# Interface mutations in a minibinder against a Bifidobacterium DNA-cytosine methyltransferase

The starting design was a 63-residue, four-helix minibinder, modelled against a largely loop-built surface of a DNA-cytosine methyltransferase from Bifidobacterium. All structures described here, and all gains, losses and neutral effects, were computed rather than measured.

Target sequence: MGNMSLNRAARGDSSDEWYTTPATAAVELERHRDALRGRAVHCNADGPDSAFARWLSANAADLRLRRLTLTRWREGAGSLLDPDGCGDRWDWAGDGWEHARLRGDGSYRSRECMRVTAGCDIVVTNPPFSLLSDYVPRMLRAGADLLVIGTLSCAKYARILPYVLDGTLRFGYMCSRMRFRVGDGERVLGNARWLTTLPVRRAPLRPHGDPALLEPLDGRPGVLHVPRLDMLADVPGVYAVPLTFLDVWPLDGWRLRGVFADGPDRHHLGRACVHGRNLFARLCVQRL

Starting binder sequence: GKSPKQVILSFASDEKIKDKLQKKLNKMSDKELKALAEVLAKLNEDFEENQDKINKIIQKVIS

Co-folded model of the target and the binder:
């Protein structure tokens, strides 16, 4: 065990951190068994004790996983304070993990770890939220499918939004009250979402709202504001909807057009306002 | 695991706000970060009802 691990434990870092619970991992992963069957899996932010590693290894035989590899970044590896430090790799051998030290620090970005990813079909992990704009497109460009924990807001990020719009990425089955272990208890993050390239099949939303009750956006008379998803109308037109529309997407007869937010590309349509109040986290959708 | 800073960053409405927020959070103490993460997470239990409050808090932090 390196000095960084002992120092982290001594400071109580584990009691302040938010860990994916086994239940959170299991609920979603169970829905993807058919898509995971026969796959080579890379968990590129995990050790053997993670909820992902535990579920995947426990189910590896039933799923007939072709490979299950973990890699883990070690902060400060190779520094003067941790000169022998390096990242770690584990390969599932059917009855246990075979451990090896990586040459570098184990970053998912490293050539060493990207080579592991390139030899796999899918990444399954909980990456740092601050790195999602780098992580997601990098994994996709490497040819990997994704099943990772992200956020509602990341769907609007310039480097992620194009994949949401073109149907490459979608939210997973778990769309509310994702639970995390914090210290001795649990906390809920209502904005956490699984982000995936895998198929997600859900009951279609059947909008019942009355469009006459909706107000247009300031300066955009052709766009009706939908304050809550249950107010959505099933009438041809363009709507500004809550970001949680992605929890019921894809939806036949509808098209995603972009997001009402500032951003560098044509799909960032600028902020939406109603009666002078800025609206946050709104999607532009069209009922065809 | 996710640090309190990572939890707070999950509430950023776009990348520009995320970047500004990260700079401010890097200057905050661990105690302040823990407290802020708890406040935002509590509001976020009812995400659709408290989204505007969350966004206002984030804007105040980055201002």

The binder's N-terminus and helix 1 lay against target D16, W18, N191 and the stretch from N126 to S130. The following loop and helix 2 reached target S133, K156 and Y157. Helix 3 formed salt bridges with target D16 and R187 and met W18, G190 and N191, while helix 4 extended to target L152, T244 and F280.

Each mutant was compared with its parent sequence, the best design up to that point, and its mutations were carried forward only if it outperformed that parent.

## E15S and Q22K

In binder helix 2, E15 hydrogen-bonded to target S133 and rested against Y157, whereas Q22 only grazed target S130. The double mutant E15S/Q22K underperformed the starting design in silico. It could not be placed reliably on the target, so its contacts are unknown. Shortening E15 may have removed a useful anchor, but the two mutations were not separated.

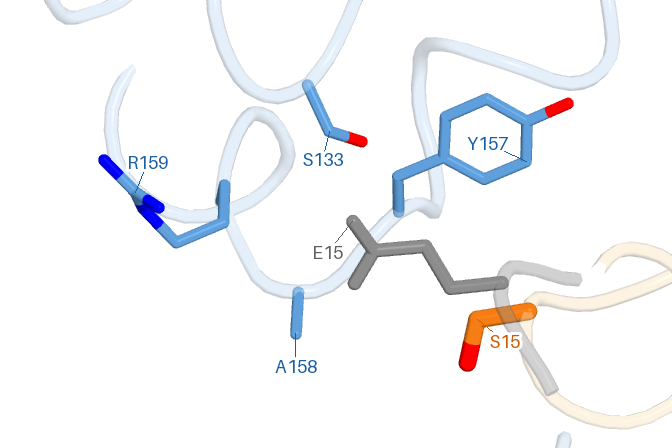
Binder E15S with target S133, Y157, A158 and R159; in all close-ups the old side chain is gray, the new one orange and target residues blue. Throughout, dashed lines are the polar contacts of just the one model drawn; the description keeps to bonds found in a majority of the models.

## K2Y

Binder K2, in the N-terminal loop, made a main-chain hydrogen bond with target W18, hydrogen-bonded to N126 and the P127 backbone, and lay against N126 and F129. K2Y was predicted to be strongly beneficial, and the mutant became the parent sequence.

The tyrosine kept the main-chain bond and nestled among target W18, N126, F129 and F180, giving up the lysine's other hydrogen bonds. This aromatic-rich site probably rewarded a ring more than a flexible, charged chain that is costly to remove from water.

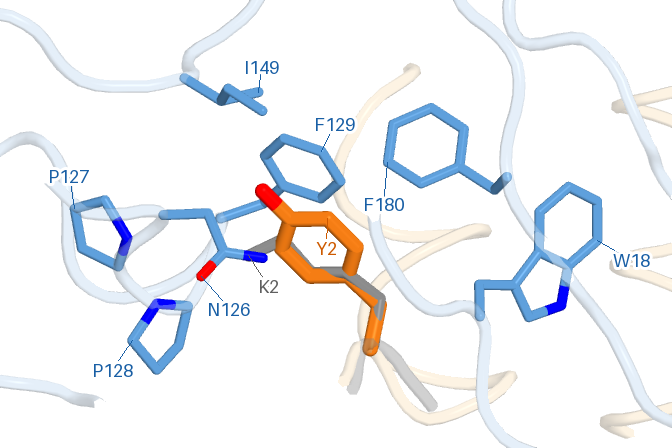
Binder K2Y with target W18, N126, F129 and F180.

## F11V and N44H

F11V altered a binder helix 1 residue that leaned on target N191, and N44H a helix 3 residue that hydrogen-bonded to the backbone of target G190 and N191. Together they were predicted to be deleterious.

V11 only brushed the target, and H44 touched G190 and N191 without the former hydrogen bonds. Binder Q6 also lost its bonds to the backbone of target F129 and S130. Either mutation could have loosened the fit around target N191.

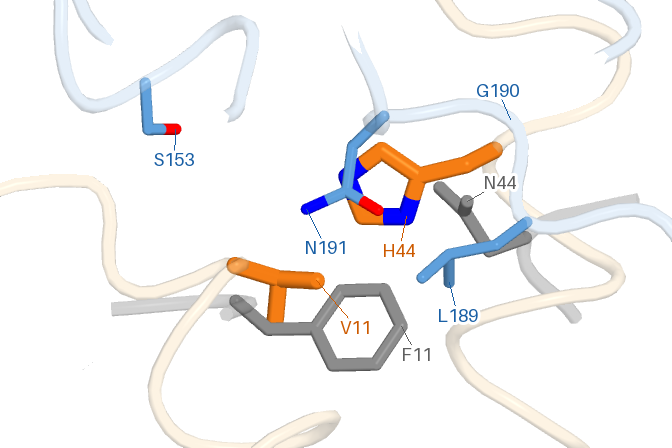
Binder F11V and N44H with target S153, L189, G190 and N191.

## Y2W and D14Y

Binder Y2 sat among target W18, F129 and F180, while D14, in the loop after helix 1, had only marginal contact with target Y157. The combination of Y2W and D14Y was predicted to be neutral, leaving the parent unchanged.

W2 exchanged packing against target W18 and F180 for I149 and L189, and Y14 reached target A261 and A281. Binder S10 lost a hydrogen bond to target N191. Gains and losses may have cancelled.

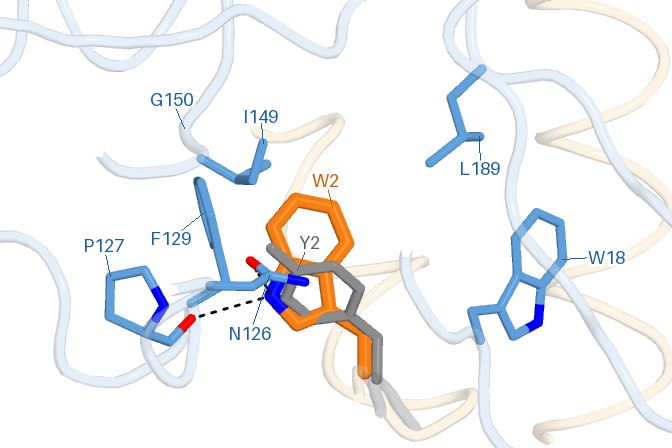
Binder Y2W with target W18, N126, F129, I149 and L189.

## F47Y and D52E

In helix 4 of the parent, F47 made only light contact with target L152, and D52 lay against target F280. The F47Y/D52E mutant outperformed the parent in silico, and both mutations were carried forward.

Y47 contacted target L152, G190, N191 and T244, while E52 stayed on target F280. Nearby, binder N44 now bonded to target G190 through its own backbone. The broader contact of Y47 is a plausible explanation, although its contribution was not isolated from that of E52.

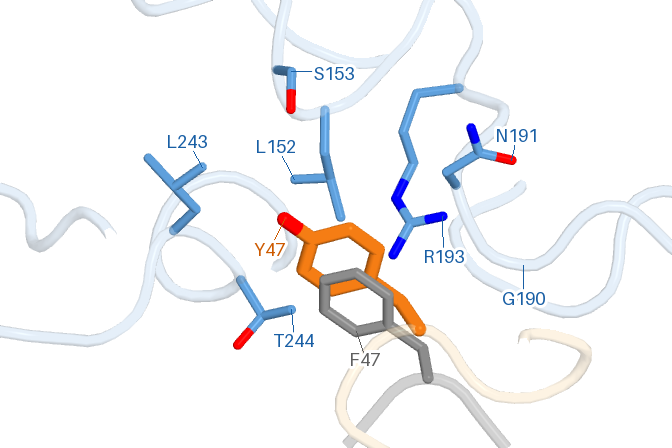
Binder F47Y with target L152, G190, N191 and T244.

## S10D and Y47E

Binder S10, in helix 1, touched target F129 and hydrogen-bonded to N191, which also formed part of the patch beneath binder Y47. Introducing S10D and Y47E was predicted to be strongly deleterious.

No dependable model of the complex emerged. Both mutations put a negative charge where an uncharged side chain had met uncharged target residues, so the cost of burying carboxylates is a possible cause. Either or both could have been responsible.

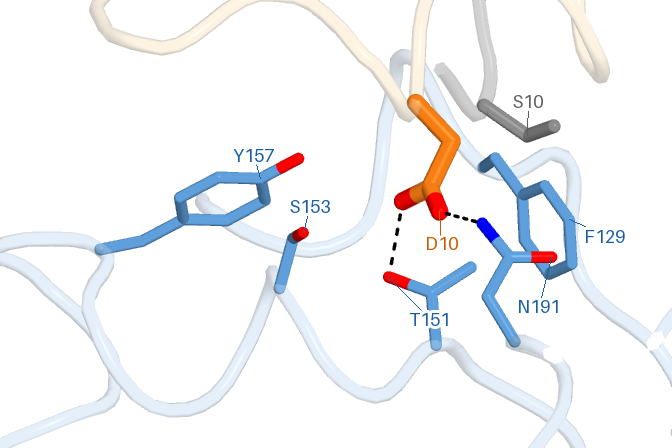
Binder S10D with target F129, T151, S153, Y157 and N191.

## E48Y

In binder helix 4, E48 rested on target T244 and hydrogen-bonded to it. E48Y underperformed the parent in silico.

The tyrosine retained a hydrogen bond to target T244 and added contact with P242. However, binder Y47 lost contact with target N191, and the hydrogen bonds of binder N44 rearranged. The bulky ring may have disturbed its neighbours more than its extra contact was worth.

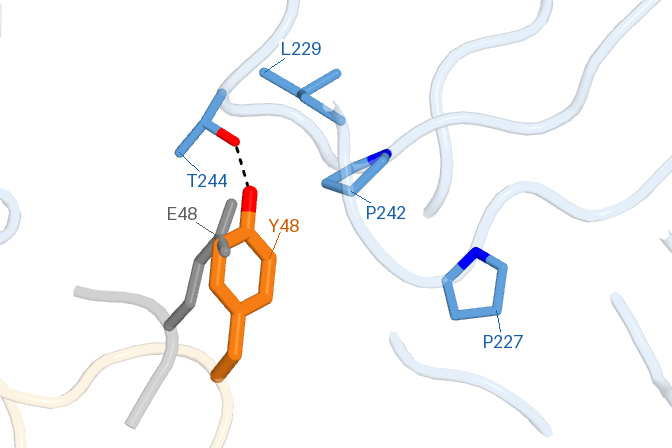
Binder E48Y with target P227, L229, P242 and T244.

## P4N and Q6W

In binder helix 1, P4 touched target D16, while Q6 lay on target P128 and hydrogen-bonded to S130 and to the backbone of F129 and S130. The P4N/Q6W mutant underperformed by a wide margin in silico.

Its position on the target was too uncertain to assign contacts. Tryptophan probably could not reproduce the glutamine's hydrogen bonds in the same space, though a contribution from P4N cannot be excluded.

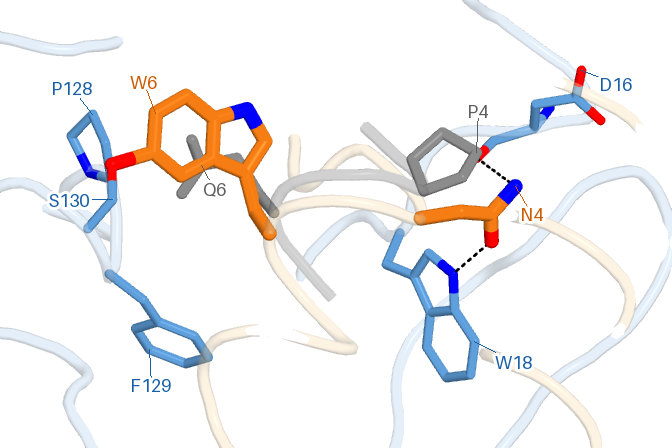
Binder P4N and Q6W with target D16, W18, P128, F129 and S130.

## K18M

Binder K18, in helix 2, contacted target S130 and hydrogen-bonded to its backbone. K18M was predicted to be beneficial and joined K2Y, F47Y and D52E in the parent sequence.

The methionine lost the hydrogen bond but spanned target S130 and Y157. One helical turn away, binder E15 gained contact with target S133 and A158, including a bond to the A158 backbone. A flexible nonpolar side chain probably suited the Y157 ring and helped seat helix 2.

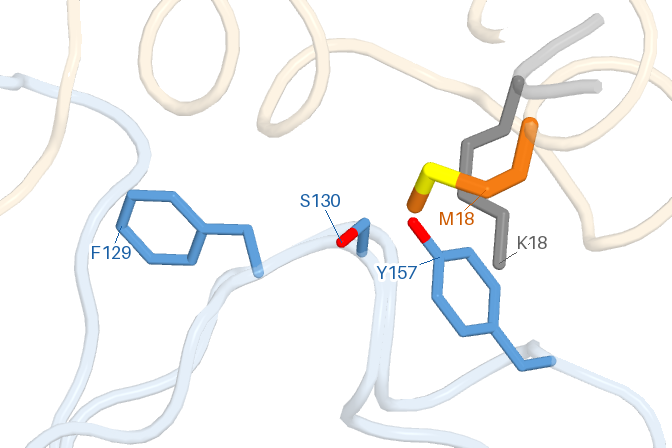
Binder K18M with target F129, S130 and Y157.

## S10T and F11T

Binder S10 hydrogen-bonded to target N191, and its neighbour F11 lay against the same residue. The paired mutations S10T and F11T were predicted to be deleterious.

T10 reached target T151 but kept only its backbone hydrogen bond to N191, which binder T11 scarcely touched. A looser hold on N191 may explain the result, as may the poor helix propensity of adjacent β-branched residues.

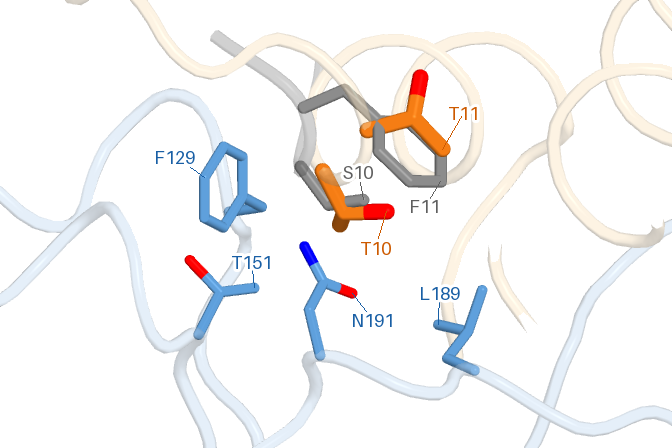
Binder S10T and F11T with target F129, T151, L189 and N191.

## E48N

E48N replaced the binder glutamate that hydrogen-bonded to target T244 with a shorter, uncharged residue. The predicted effect was neutral. N48 lost the bond and retained only slight contact with T244, suggesting that this interaction contributed little.

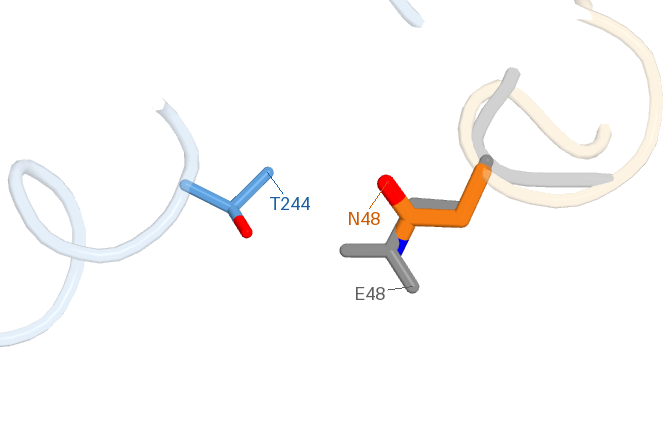
Binder E48N with target T244.

## Q51V

Binder Q51, in helix 4, only skimmed target F280. The Q51V mutant performed about as well as the parent in silico. Valine made no persistent contact with the target, consistent with a peripheral position.

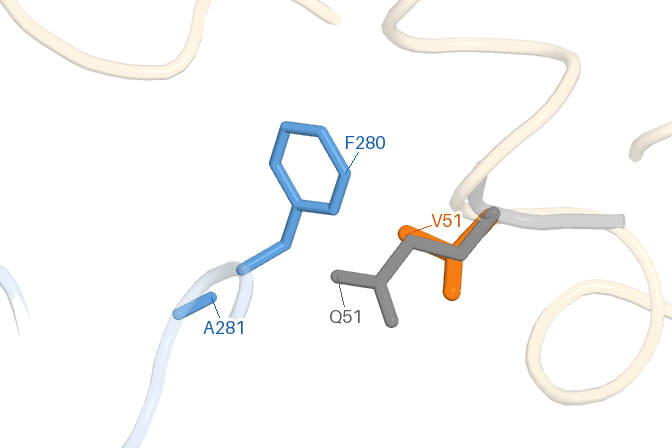
Binder Q51V with target F280 and A281.

## Y2W

Binder Y2 still lay among target W18, N126, F129 and F180 when Y2W was made on its own. This mutant underperformed the parent in silico.

As before, the indole contacted target I149 and L189 in place of W18 and F180, although the main-chain bond to W18 survived. Binder S10 and N44 each lost a hydrogen bond to target N191, so the larger ring may have shifted the wider interface. The earlier neutral result could reflect compensation by D14Y or the different parent.

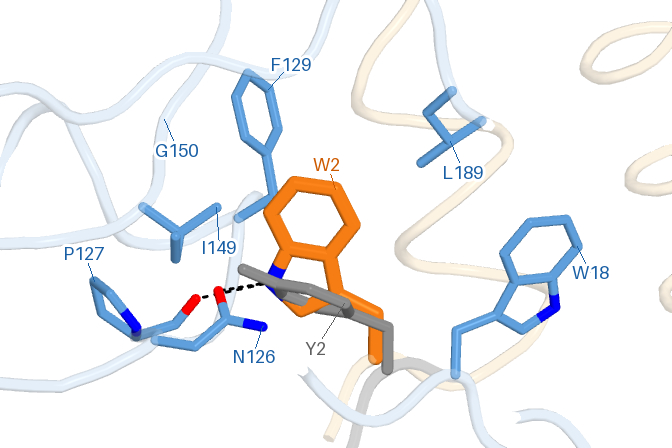
Binder Y2W with target W18, N126, P127, F129, I149 and L189.

## S13N

Binder S13, in the loop after helix 1, hydrogen-bonded through its backbone to target K156. S13N was predicted to be neutral. The asparagine preserved that bond, which requires no particular side chain, and added another to target S153. Binder E48 meanwhile lost contact with target T244, and these changes brought no evident net advantage.

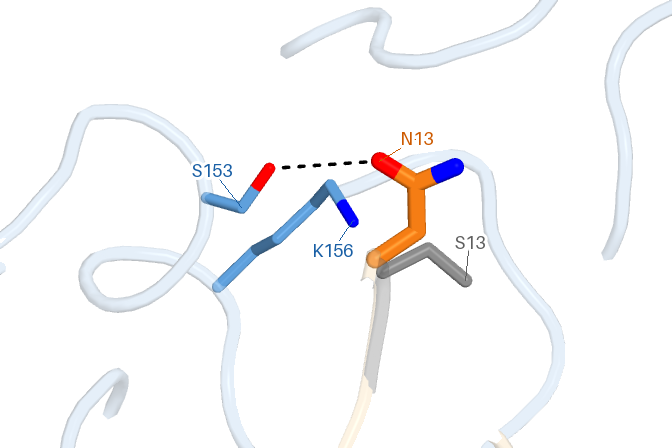
Binder S13N with target S153 and K156.

## E52F

Binder E52 rested against target F280. In silico, E52F was on a par with the parent. The phenylalanine also contacted F280, as did binder Q51, but pairing aromatic residues here gave no predicted benefit. The contacts do not show why.

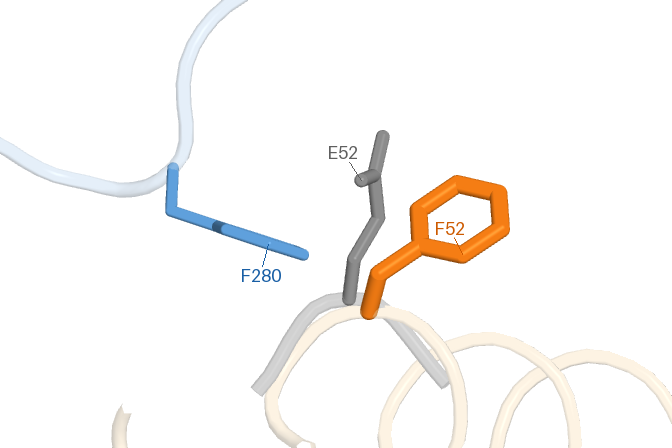
Binder E52F with target F280.

## Q6E

Q6E placed a charge on the binder side chain that lay over target P128 and hydrogen-bonded to F129 and S130. The mutation was predicted to be neutral. Glutamate reproduced the glutamine's contacts, probably because it has nearly the same shape and can also accept hydrogen bonds.

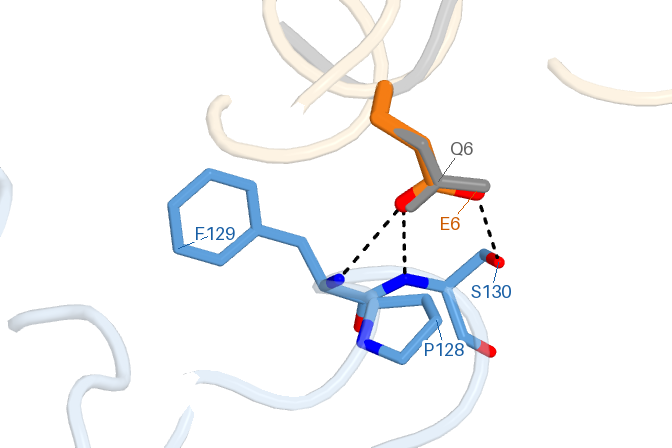
Binder Q6E with target P128, F129 and S130.

## P4A

Binder P4 touched target D16 from the start of helix 1. The P4A mutant roughly matched the parent in silico. Alanine had no lasting target contact, suggesting that neither the proline ring nor its contact with D16 was essential.

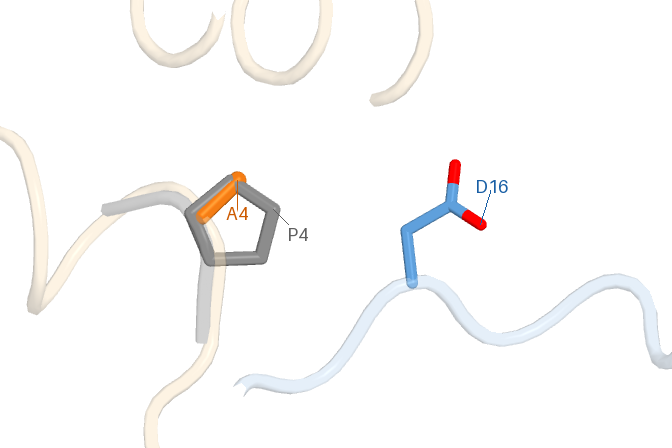
Binder P4A with target D16.

## The combined design: K2Y, K18M, F47Y and D52E

The best design of the series carried K2Y, K18M, F47Y and D52E. It far outperformed the starting design in silico, and its interface was predicted with confidence.

Final binder sequence: GYSPKQVILSFASDEKIMDKLQKKLNKMSDKELKALAEVLAKLNEDYEENQEKINKIIQKVIS

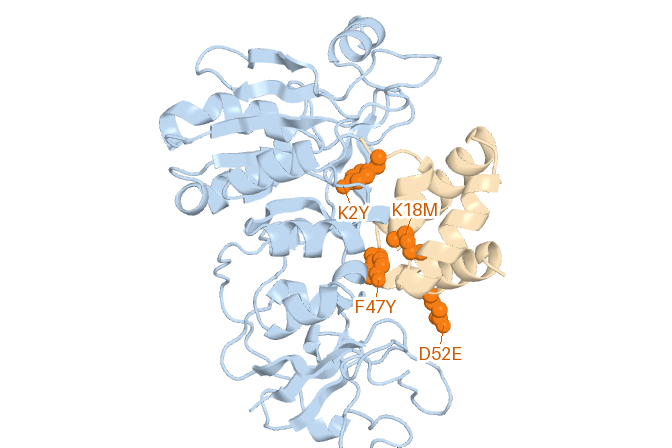
The whole final complex, with the target in pale blue, the binder in pale orange and side chains that differ from the start as orange spheres.

## What the predictions favored against this target

The clearest preference was for tyrosine at binder position 2, among target W18, F129 and F180. Lysine was far poorer there, and tryptophan as a single mutation was also poorer. Methionine was favored over lysine at binder position 18, beside target S130 and Y157. Tyrosine at position 47, over target L152, G190 and N191, was favored in combination with D52E.

The polar core appeared to need closely fitted side chains. Glutamine or glutamate served at binder position 6, against target F129 and S130. The predictions also supported keeping binder S10, F11 and N44 around target N191, and binder E15 near target S133 and Y157, although this evidence came from double mutants. The salt bridges of binder K34, E38 and D46 to target D16, R187 and R177, respectively, were never varied. Binder positions 4, 13, 48, 51 and 52 each tolerated a substitution and appear to offer the most freedom.

The predictions argued against tyrosine at binder position 48 and, with the caution due to paired mutations, against a bulky ring at 6, acidic residues at 10 and 47, smaller side chains at 11 and 15, and histidine at 44. Overall, they favored adding well-sized aromatic or nonpolar contacts while preserving the hydrogen bonds made by binder positions 6, 10 and 44.